Fitting a nanobody to pyridoxamine 5'-phosphate oxidase

A protein surface that mixes aromatic rings with charged side chains poses two problems at once. A binder has to cover the greasy parts closely, and it has to replace the water it strips from the polar ones with hydrogen bonds or salt bridges. This site on pyridoxamine 5'-phosphate oxidase from Chloroflexota is such a surface, and the binder is a nanobody.

The target sequence: MNDNPRLQTERNIWLATTRPNGKPHLIPIWFVWVEERFYICTGGDSVKVKNLMANPRASVALEDGNRPLIAECTVRFVEKPFPEAVVQTFIDKFDWDIRNDSSYGALVELAPEKWLSWQSG

The starting nanobody: QVKLEESGGGLVQAGGSLRLSCAASERLAPQNSVAWFRQAPGAEREFVAVILWADGKTYYADSVKGRFTISRDNAKVTVYLQMNNLKREDTAVYFCAVDDLDIYSSSEEDYIYWGQGTQVTVSS

The predicted pose of the binder on its target:
Amino acid sequence: MNDNPRLQTERNIWLATTRPNGKPHLIPIWFVWVEERFYICTGGDSVKVKNLMANPRASVALEDGNRPLIAECTVRFVEKPFPEAVVQTFIDKFDWDIRNDSSYGALVELAPEKWLSWQSG
Amino acid sequence: QVKLEESGGGLVQAGGSLRLSCAASERLAPQNSVAWFRQAPGAEREFVAVILWADGKTYYADSVKGRFTISRDNAKVTVYLQMNNLKREDTAVYFCAVDDLDIYSSSEEDYIYWGQGTQVTVSS
């Protein structure tokens, strides 16, 4: 659906999650866009993973607020073995084979349910 | 699991210098950053400096900018904190930490691996 080239070329999303007590958490993180899903690779004990385990809803945004590209997403945790296309895209984009980092174990898929984006005319 | 070992702390006179080291037990991922935090007695742990592992960019707390320099040795998987012109208010336990793949953060909650800390004491 969304084929904006920024999804392939930009390195970061801002990821918004909700703590169990309702306090928001907002951090930047590398992502890849594969088969109409965002993927991030992050620490399994991180605040964002704990938040998503309790509430699997997130919002993501690219960095330029003058050209907003925002998605409201549902989240799932990807089981090993990781999809080859996702692994290859992390290698291509970041020179990072996420399979090699046993200290980090969570691959998170964020599926867009609602997009908010516009361009000024 | 990454284990971190700090060294280089000690007693130094005001105006002096120390160099802290933080050695990691295994390679770090490109998205990692490595930070120094410090904690004075009775205070909350506060951010000091961070280095991004992929490109070596550095960021500093305002209170140390111009006096402290963070650097890295990729081959040794080691991060350094060069502390110059030390002041009494720099007295603290200094901790190194590796983030949870959030590019970087000044908030300690976004760091998942921590060293044991090394004491720095600045005497007048």
């Amino acid at each position: 659906m969304n084929d904006n080239p920024r999804l392939q070329t930009e390195r970061n999303i801002w990821l918004a999650t909700t703590r169990p007590n309702g306090k928001p958490h907002l951090i930047p993180i590398w992502f890849v866009w594969v088969e109409e899903r965002f993927y991030i690779c992050t620490g399994g004990d991180s605040v964002k993973v704990k938040n998503l385990m309790a509430n699997p809803r997130a919002s993501v945004a690219l960095e330029d607020g003058n050209r907003p590209l925002i998605a409201e997403c549902t989240v799932r945790f990807v089981e090993k073995p990781f999809p080859e296309a996702v692994v290859q895209t992390f290698i291509d984009k970041f020179d990072w084979d996420i399979r090699n980092d046993s200290s980090y174990g969570a691959l998170v898929e964020l599926a867009p349910e609602k997009w908010l984006s516009w361009q000024s005319g | 699991q990454v284990k971190l070992e700090e060294s280089g702390g000690g007693l130094v006179q005001a105006g002096g210098s120390l160099r802290l080291s933080c050695a990691a037990s295994e390679r770090l991922a490109p998205q990692n950053s490595v930070a120094w935090f410090r904690q004075a007695p009775g205070a909350e742990r506060e951010f000091v400096a961070v280095i991004l592992w992929a490109d070596g960019k550095t960021y500093y707390a305002d209170s140390v900018k111009g006096r402290f320099t963070i650097s890295r040795d990729n081959a040794k998987v080691t991060v350094y904190l060069q502390m110059n012109n030390l002041k009494r208010e720099d007295t603290a336990v200094y901790f190194c930490a590796v983030d949870d793949l959030d590019i970087y953060s000044s908030s300690e909650e976004d760091y998942i691996y921590w060293g044991q800390g090394t004491q720095v004491t600045v005497s007048s």

Every structure and outcome here comes from computation, with nothing measured at the bench. Residues are numbered sequentially along each chain, without an antibody scheme.

At the start, the nanobody's CDR1 loop lies against the target's Trp30, Trp96 and Tyr104, while acidic residues in its CDR3 loop meet the target's Arg19, His25 and Lys48. Each variant is made from the best design so far, called the parent, and compared with it.

The first edit is E109N, and predicted affinity falls sharply. In the parent, CDR3's Glu109 forms a salt bridge with target Arg19 and rests against target Val47. The variant cannot be placed reliably on the target. Asparagine is shorter and neutral, so losing the charge pair is a likely cause.

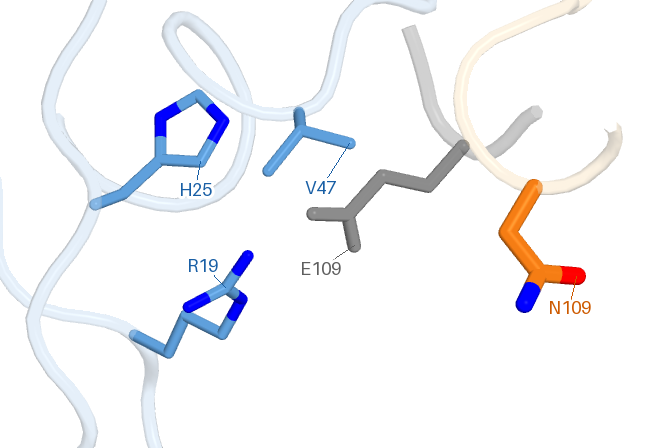
E109N near target Arg19, His25 and Val47, with the old side chain in gray, the new one in orange and target residues in blue. Dashes in these pictures mark polar contacts in a single prediction; the discussion ignores those that don't recur across predictions.

Pairing N32D with S107E gives a far poorer predicted binder. CDR1's Asn32 had touched and hydrogen-bonded to target Tyr104, while CDR3's Ser107 had no regular partner. Extra negative charge may be unwelcome, but the variant has no dependable structure, and neither edit can be blamed alone.

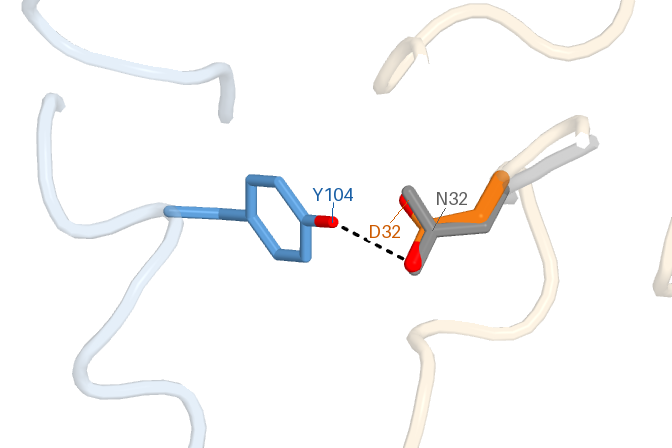
N32D beside target Tyr104.

Q31W ranks far worse. Gln31 in CDR1 nestles among target Ile29, Trp30 and Trp96, and hydrogen-bonds to the target backbone at Trp30 and Cys41. No convincing complex emerges with tryptophan, which is much bulkier and lacks the amide's paired donor and acceptor.

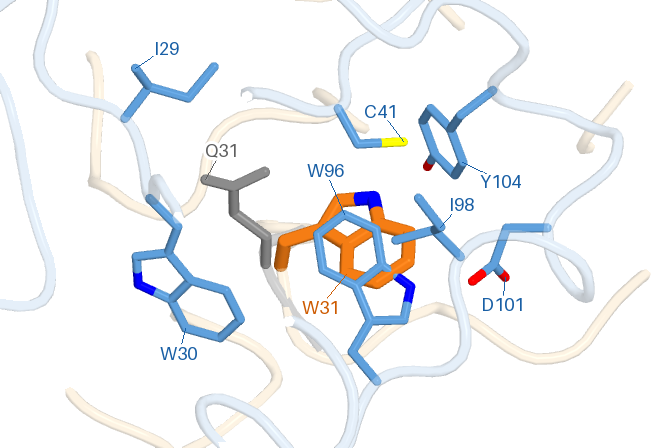
Q31W laid onto the parent's pose, among target Ile29, Trp30, Cys41 and Trp96.

Together, R27K and D100E are computed to be strongly unfavorable. CDR1's Arg27 only grazed target Asp101, whereas CDR3's Asp100 made a salt bridge with target Lys48. Both edits preserve charge, yet the binding mode becomes uncertain, which suggests that shape or reach matters at one or both positions.

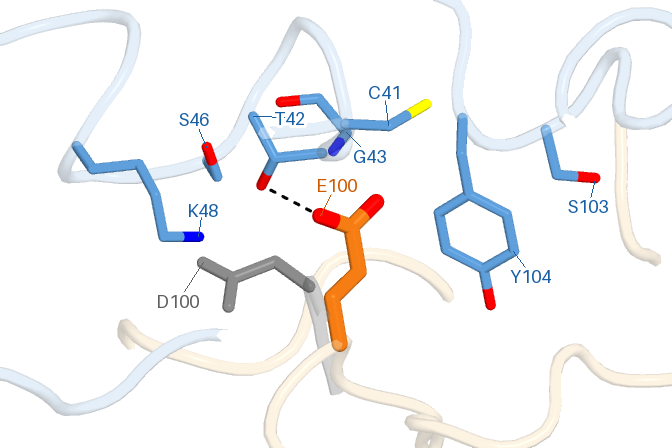
D100E with target Thr42, Gly43, Lys48 and Tyr104.

With A29K, predicted affinity drops steeply. CDR1's Ala29 sets its methyl group against target Trp96 and Tyr104. A long, charged lysine probably fits badly beside those rings, though the variant's position is too uncertain to show it.

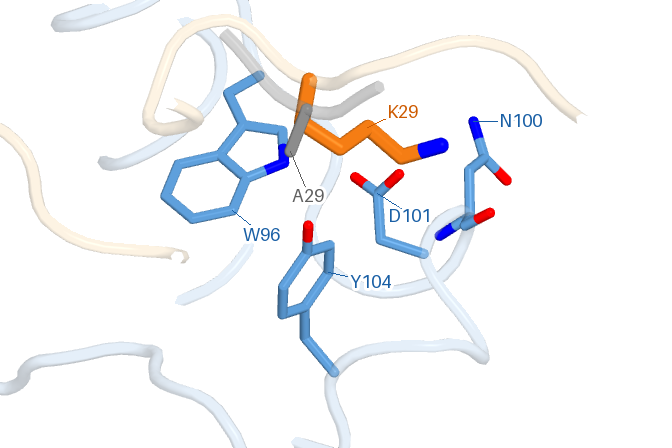
A29K overlaid on the parent's pose, near target Trp96, Asp101 and Tyr104.

The I112V variant is a much poorer predicted binder. Ile112 in CDR3 leans on target Ser46, and with valine the nanobody finds no clear placement. Removing one carbon could loosen the fit, but this modest contact does not readily explain so large an effect.

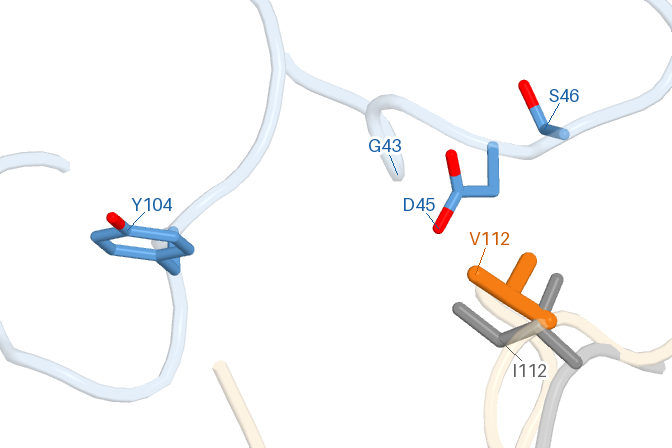
I112V near target Asp45 and Ser46.

Back in CDR1, Q31Y ranks far below the parent. Like tryptophan, tyrosine leaves the complex unresolved. Both results suggest that an aromatic ring, even among the target's tryptophans, cannot replace a slim amide that reaches the target backbone.

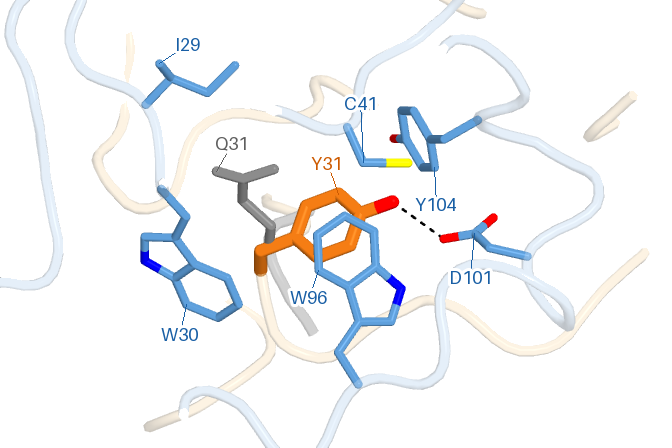
Q31Y among target Ile29, Trp30, Cys41 and Trp96.

P30N is computed to be highly unfavorable. CDR1's Pro30 lies against target Trp30 and Trp96, and no trustworthy arrangement remains without it. Proline sits well on aromatic faces and restrains its own backbone, and the polar, more flexible asparagine may give up both advantages.

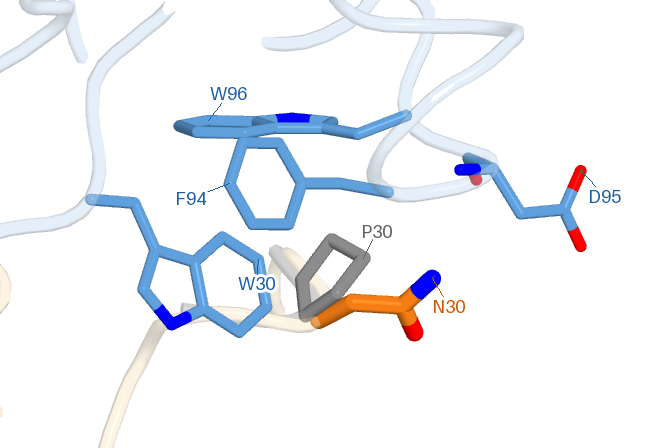
P30N placed on the parent's pose, with target Trp30, Phe94 and Trp96.

Predicted affinity falls with L101R. CDR3's Leu101 had no consistent contact, while the arginine reaches target Ile27. Elsewhere, binder Val2 gains a backbone hydrogen bond with target Ser103, and target Tyr104 gains contact with binder Tyr113 but loses it with binder Ala29. The additions may not repay that loss, or the cost of putting a charge against a hydrophobic residue.

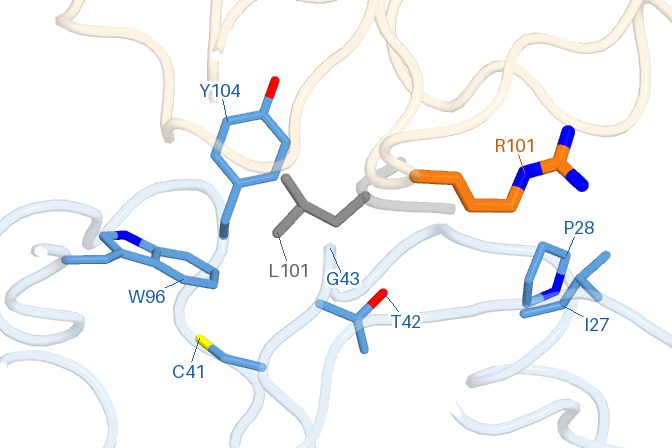
L101R with target Ile27, Pro28 and Tyr104.

P30W makes a far poorer predicted binder. The contacts of binder Pro30 with target Trp30 and Trp96 give way to an ill-defined complex. Since a large aromatic fares as badly as a small amide here, proline's compact shape and rigidity seem to be what counts.

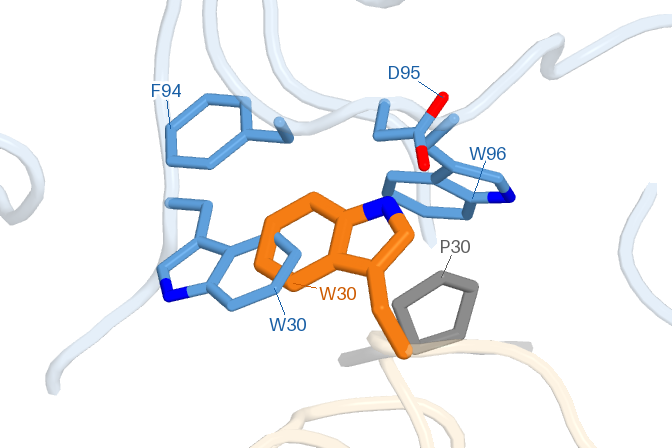
P30W superimposed on the parent's pose, beside target Trp30 and Trp96.

I103F leaves predicted affinity about where it was. At this CDR3 position, phenylalanine touches target Pro28 just as isoleucine did. The larger side chain finds no new partner, and the starting design remains the parent.

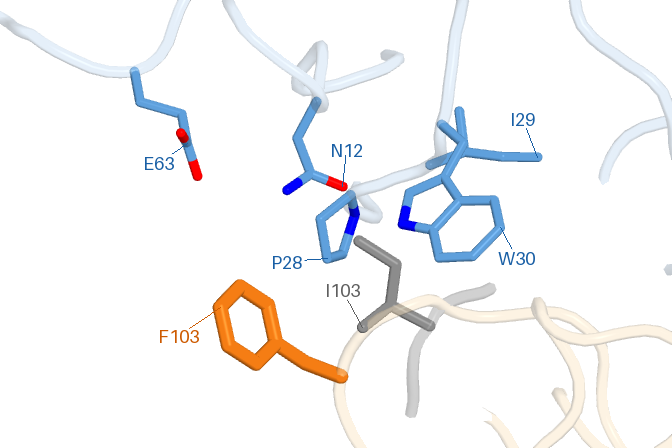
I103F near target Pro28, Ile29 and Trp30.

With S105F, predicted affinity rises. Neither serine nor phenylalanine at this CDR3 position holds a lasting contact with the target, but binder Leu101 now settles against target Ile29. The effect may be indirect, with the ring helping to organize the loop. This variant becomes the parent.

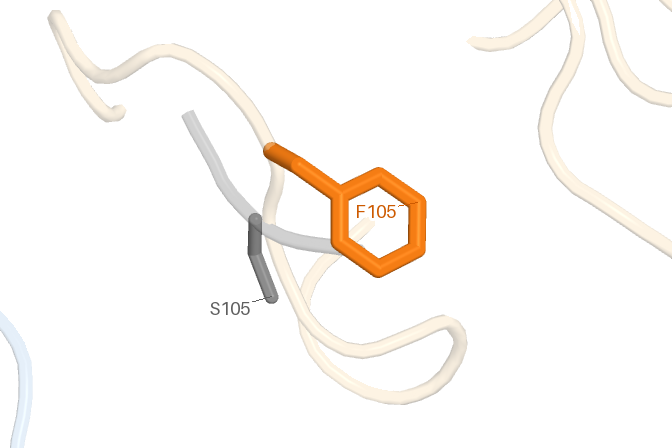
S105F, with no target residue close enough to be drawn.

D110E ranks about level with the new parent. Either acid at this CDR3 position hydrogen-bonds to target His25, so the extra length appears tolerable. Binder Phe105 picks up target Ile27 and binder Ile112 picks up target Asp45, while binder Gln31 loses touch with target Ile29. The edit is not kept.

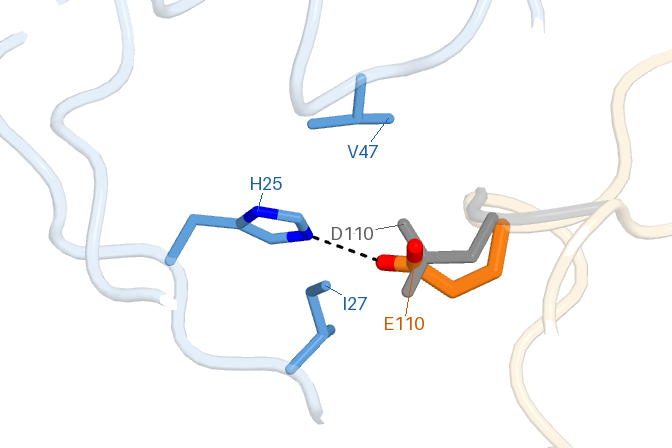
D110E beside target His25, Ile27 and Val47.

The combination of D99S and D102S in CDR3 is computed to be favorable. Binder Asp99 had no persistent target contact, and neither does its replacement. In the current parent, binder Asp102 forms a salt bridge with target Arg11 and both touches and hydrogen-bonds to target Trp30. Serine keeps only the packing against that ring. Packing also lapses between binder Gln31 and target Ile29, and between binder Asp100 and target Thr42.

These losses do not explain the gain. Perhaps thinning a cluster of aspartates eases repulsion within the loop, or lowers the cost of shedding water. Neither edit is tested alone, and both are carried forward.

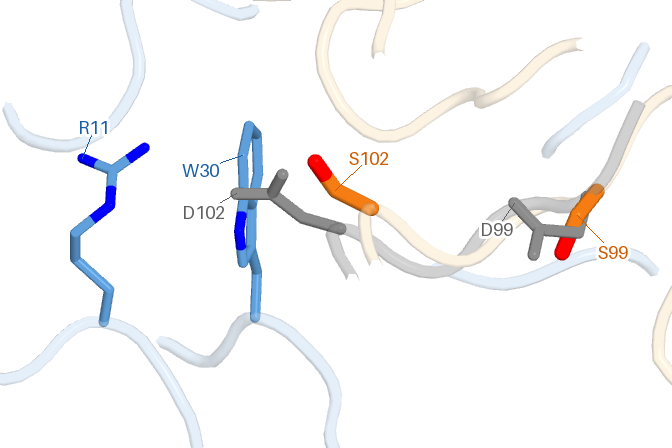
D102S and D99S with target Arg11 and Trp30.

A variant carrying E26H and D110M ranks worse. In CDR1, histidine touches target Ser102, where Glu26 had no steady partner. In CDR3, methionine trades Asp110's hydrogen bond to target His25 for a nonpolar contact with target Ile27. Losing that bond is a plausible cause, since glutamate kept it without penalty, but the two edits cannot be separated. Both are dropped.

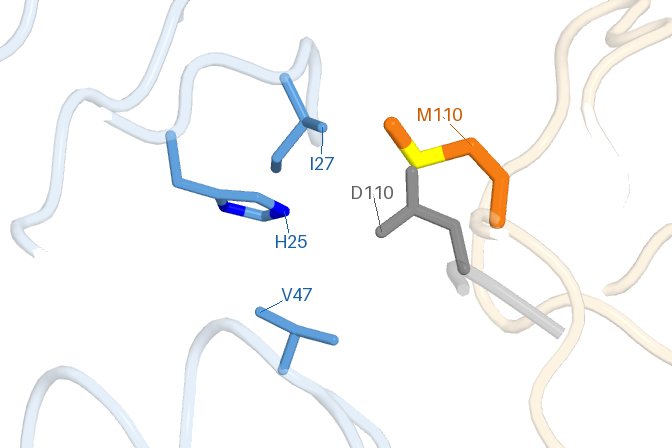
D110M near target His25, Ile27 and Val47.

N32S yields a better predicted binder. Serine in CDR1 keeps asparagine's hydrogen bond and packing with target Tyr104, and neighboring binder Gln31 regains its contact with target Ile29. A smaller neutral group may let the loop sit more snugly. The edit is kept.

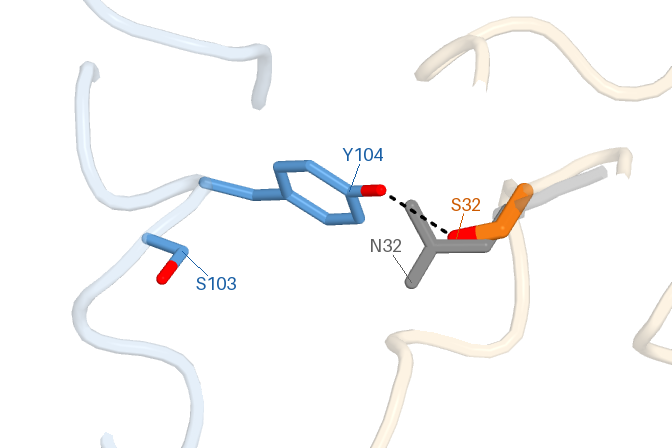
N32S beside target Ser103 and Tyr104.

That variant is the best overall. It carries N32S, D99S, D102S and S105F, ranks far better than the start, and has a confidently predicted interface.

The final nanobody: QVKLEESGGGLVQAGGSLRLSCAASERLAPQSSVAWFRQAPGAEREFVAVILWADGKTYYADSVKGRFTISRDNAKVTVYLQMNNLKREDTAVYFCAVSDLSIYFSSEEDYIYWGQGTQVTVSS

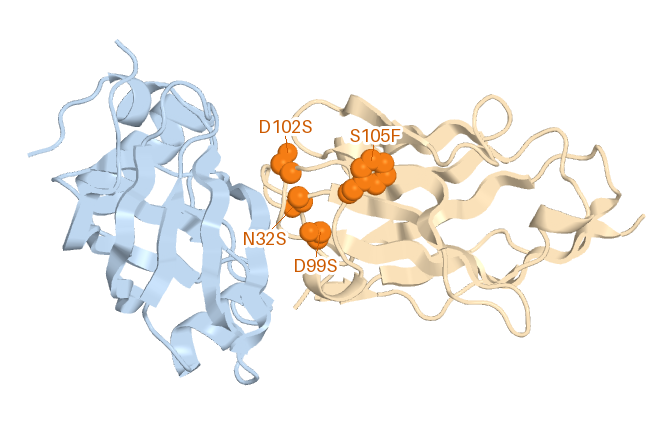
The final complex, with the target in pale blue, the binder in pale orange and side chains that differ from the start as orange spheres.

Against this target, the predictions favor a compact CDR1 fitted to the aromatic patch of target Trp30, Trp96 and Tyr104. On the binder, that means a small Ala29, a rigid Pro30, a Gln31 whose amide reaches the target backbone, and a small, neutral hydrogen-bonding residue such as Ser32. Bulky replacements at binder positions 29 to 31 are strongly disfavored.

In CDR3, they favor keeping Asp100 for target Lys48, Glu109 for target Arg19, and either acid at position 110 for target His25. Nonpolar side chains complete the binder's side: leucine in preference to arginine at 101, isoleucine or phenylalanine at 103, and isoleucine over valine at 112. The same loop does better with phenylalanine at 105, and with serines replacing the aspartates at 99 and 102 together. Avoid judging an edit by added contacts alone, because the predicted gains here come with little new contact and may owe more to how the loops sit.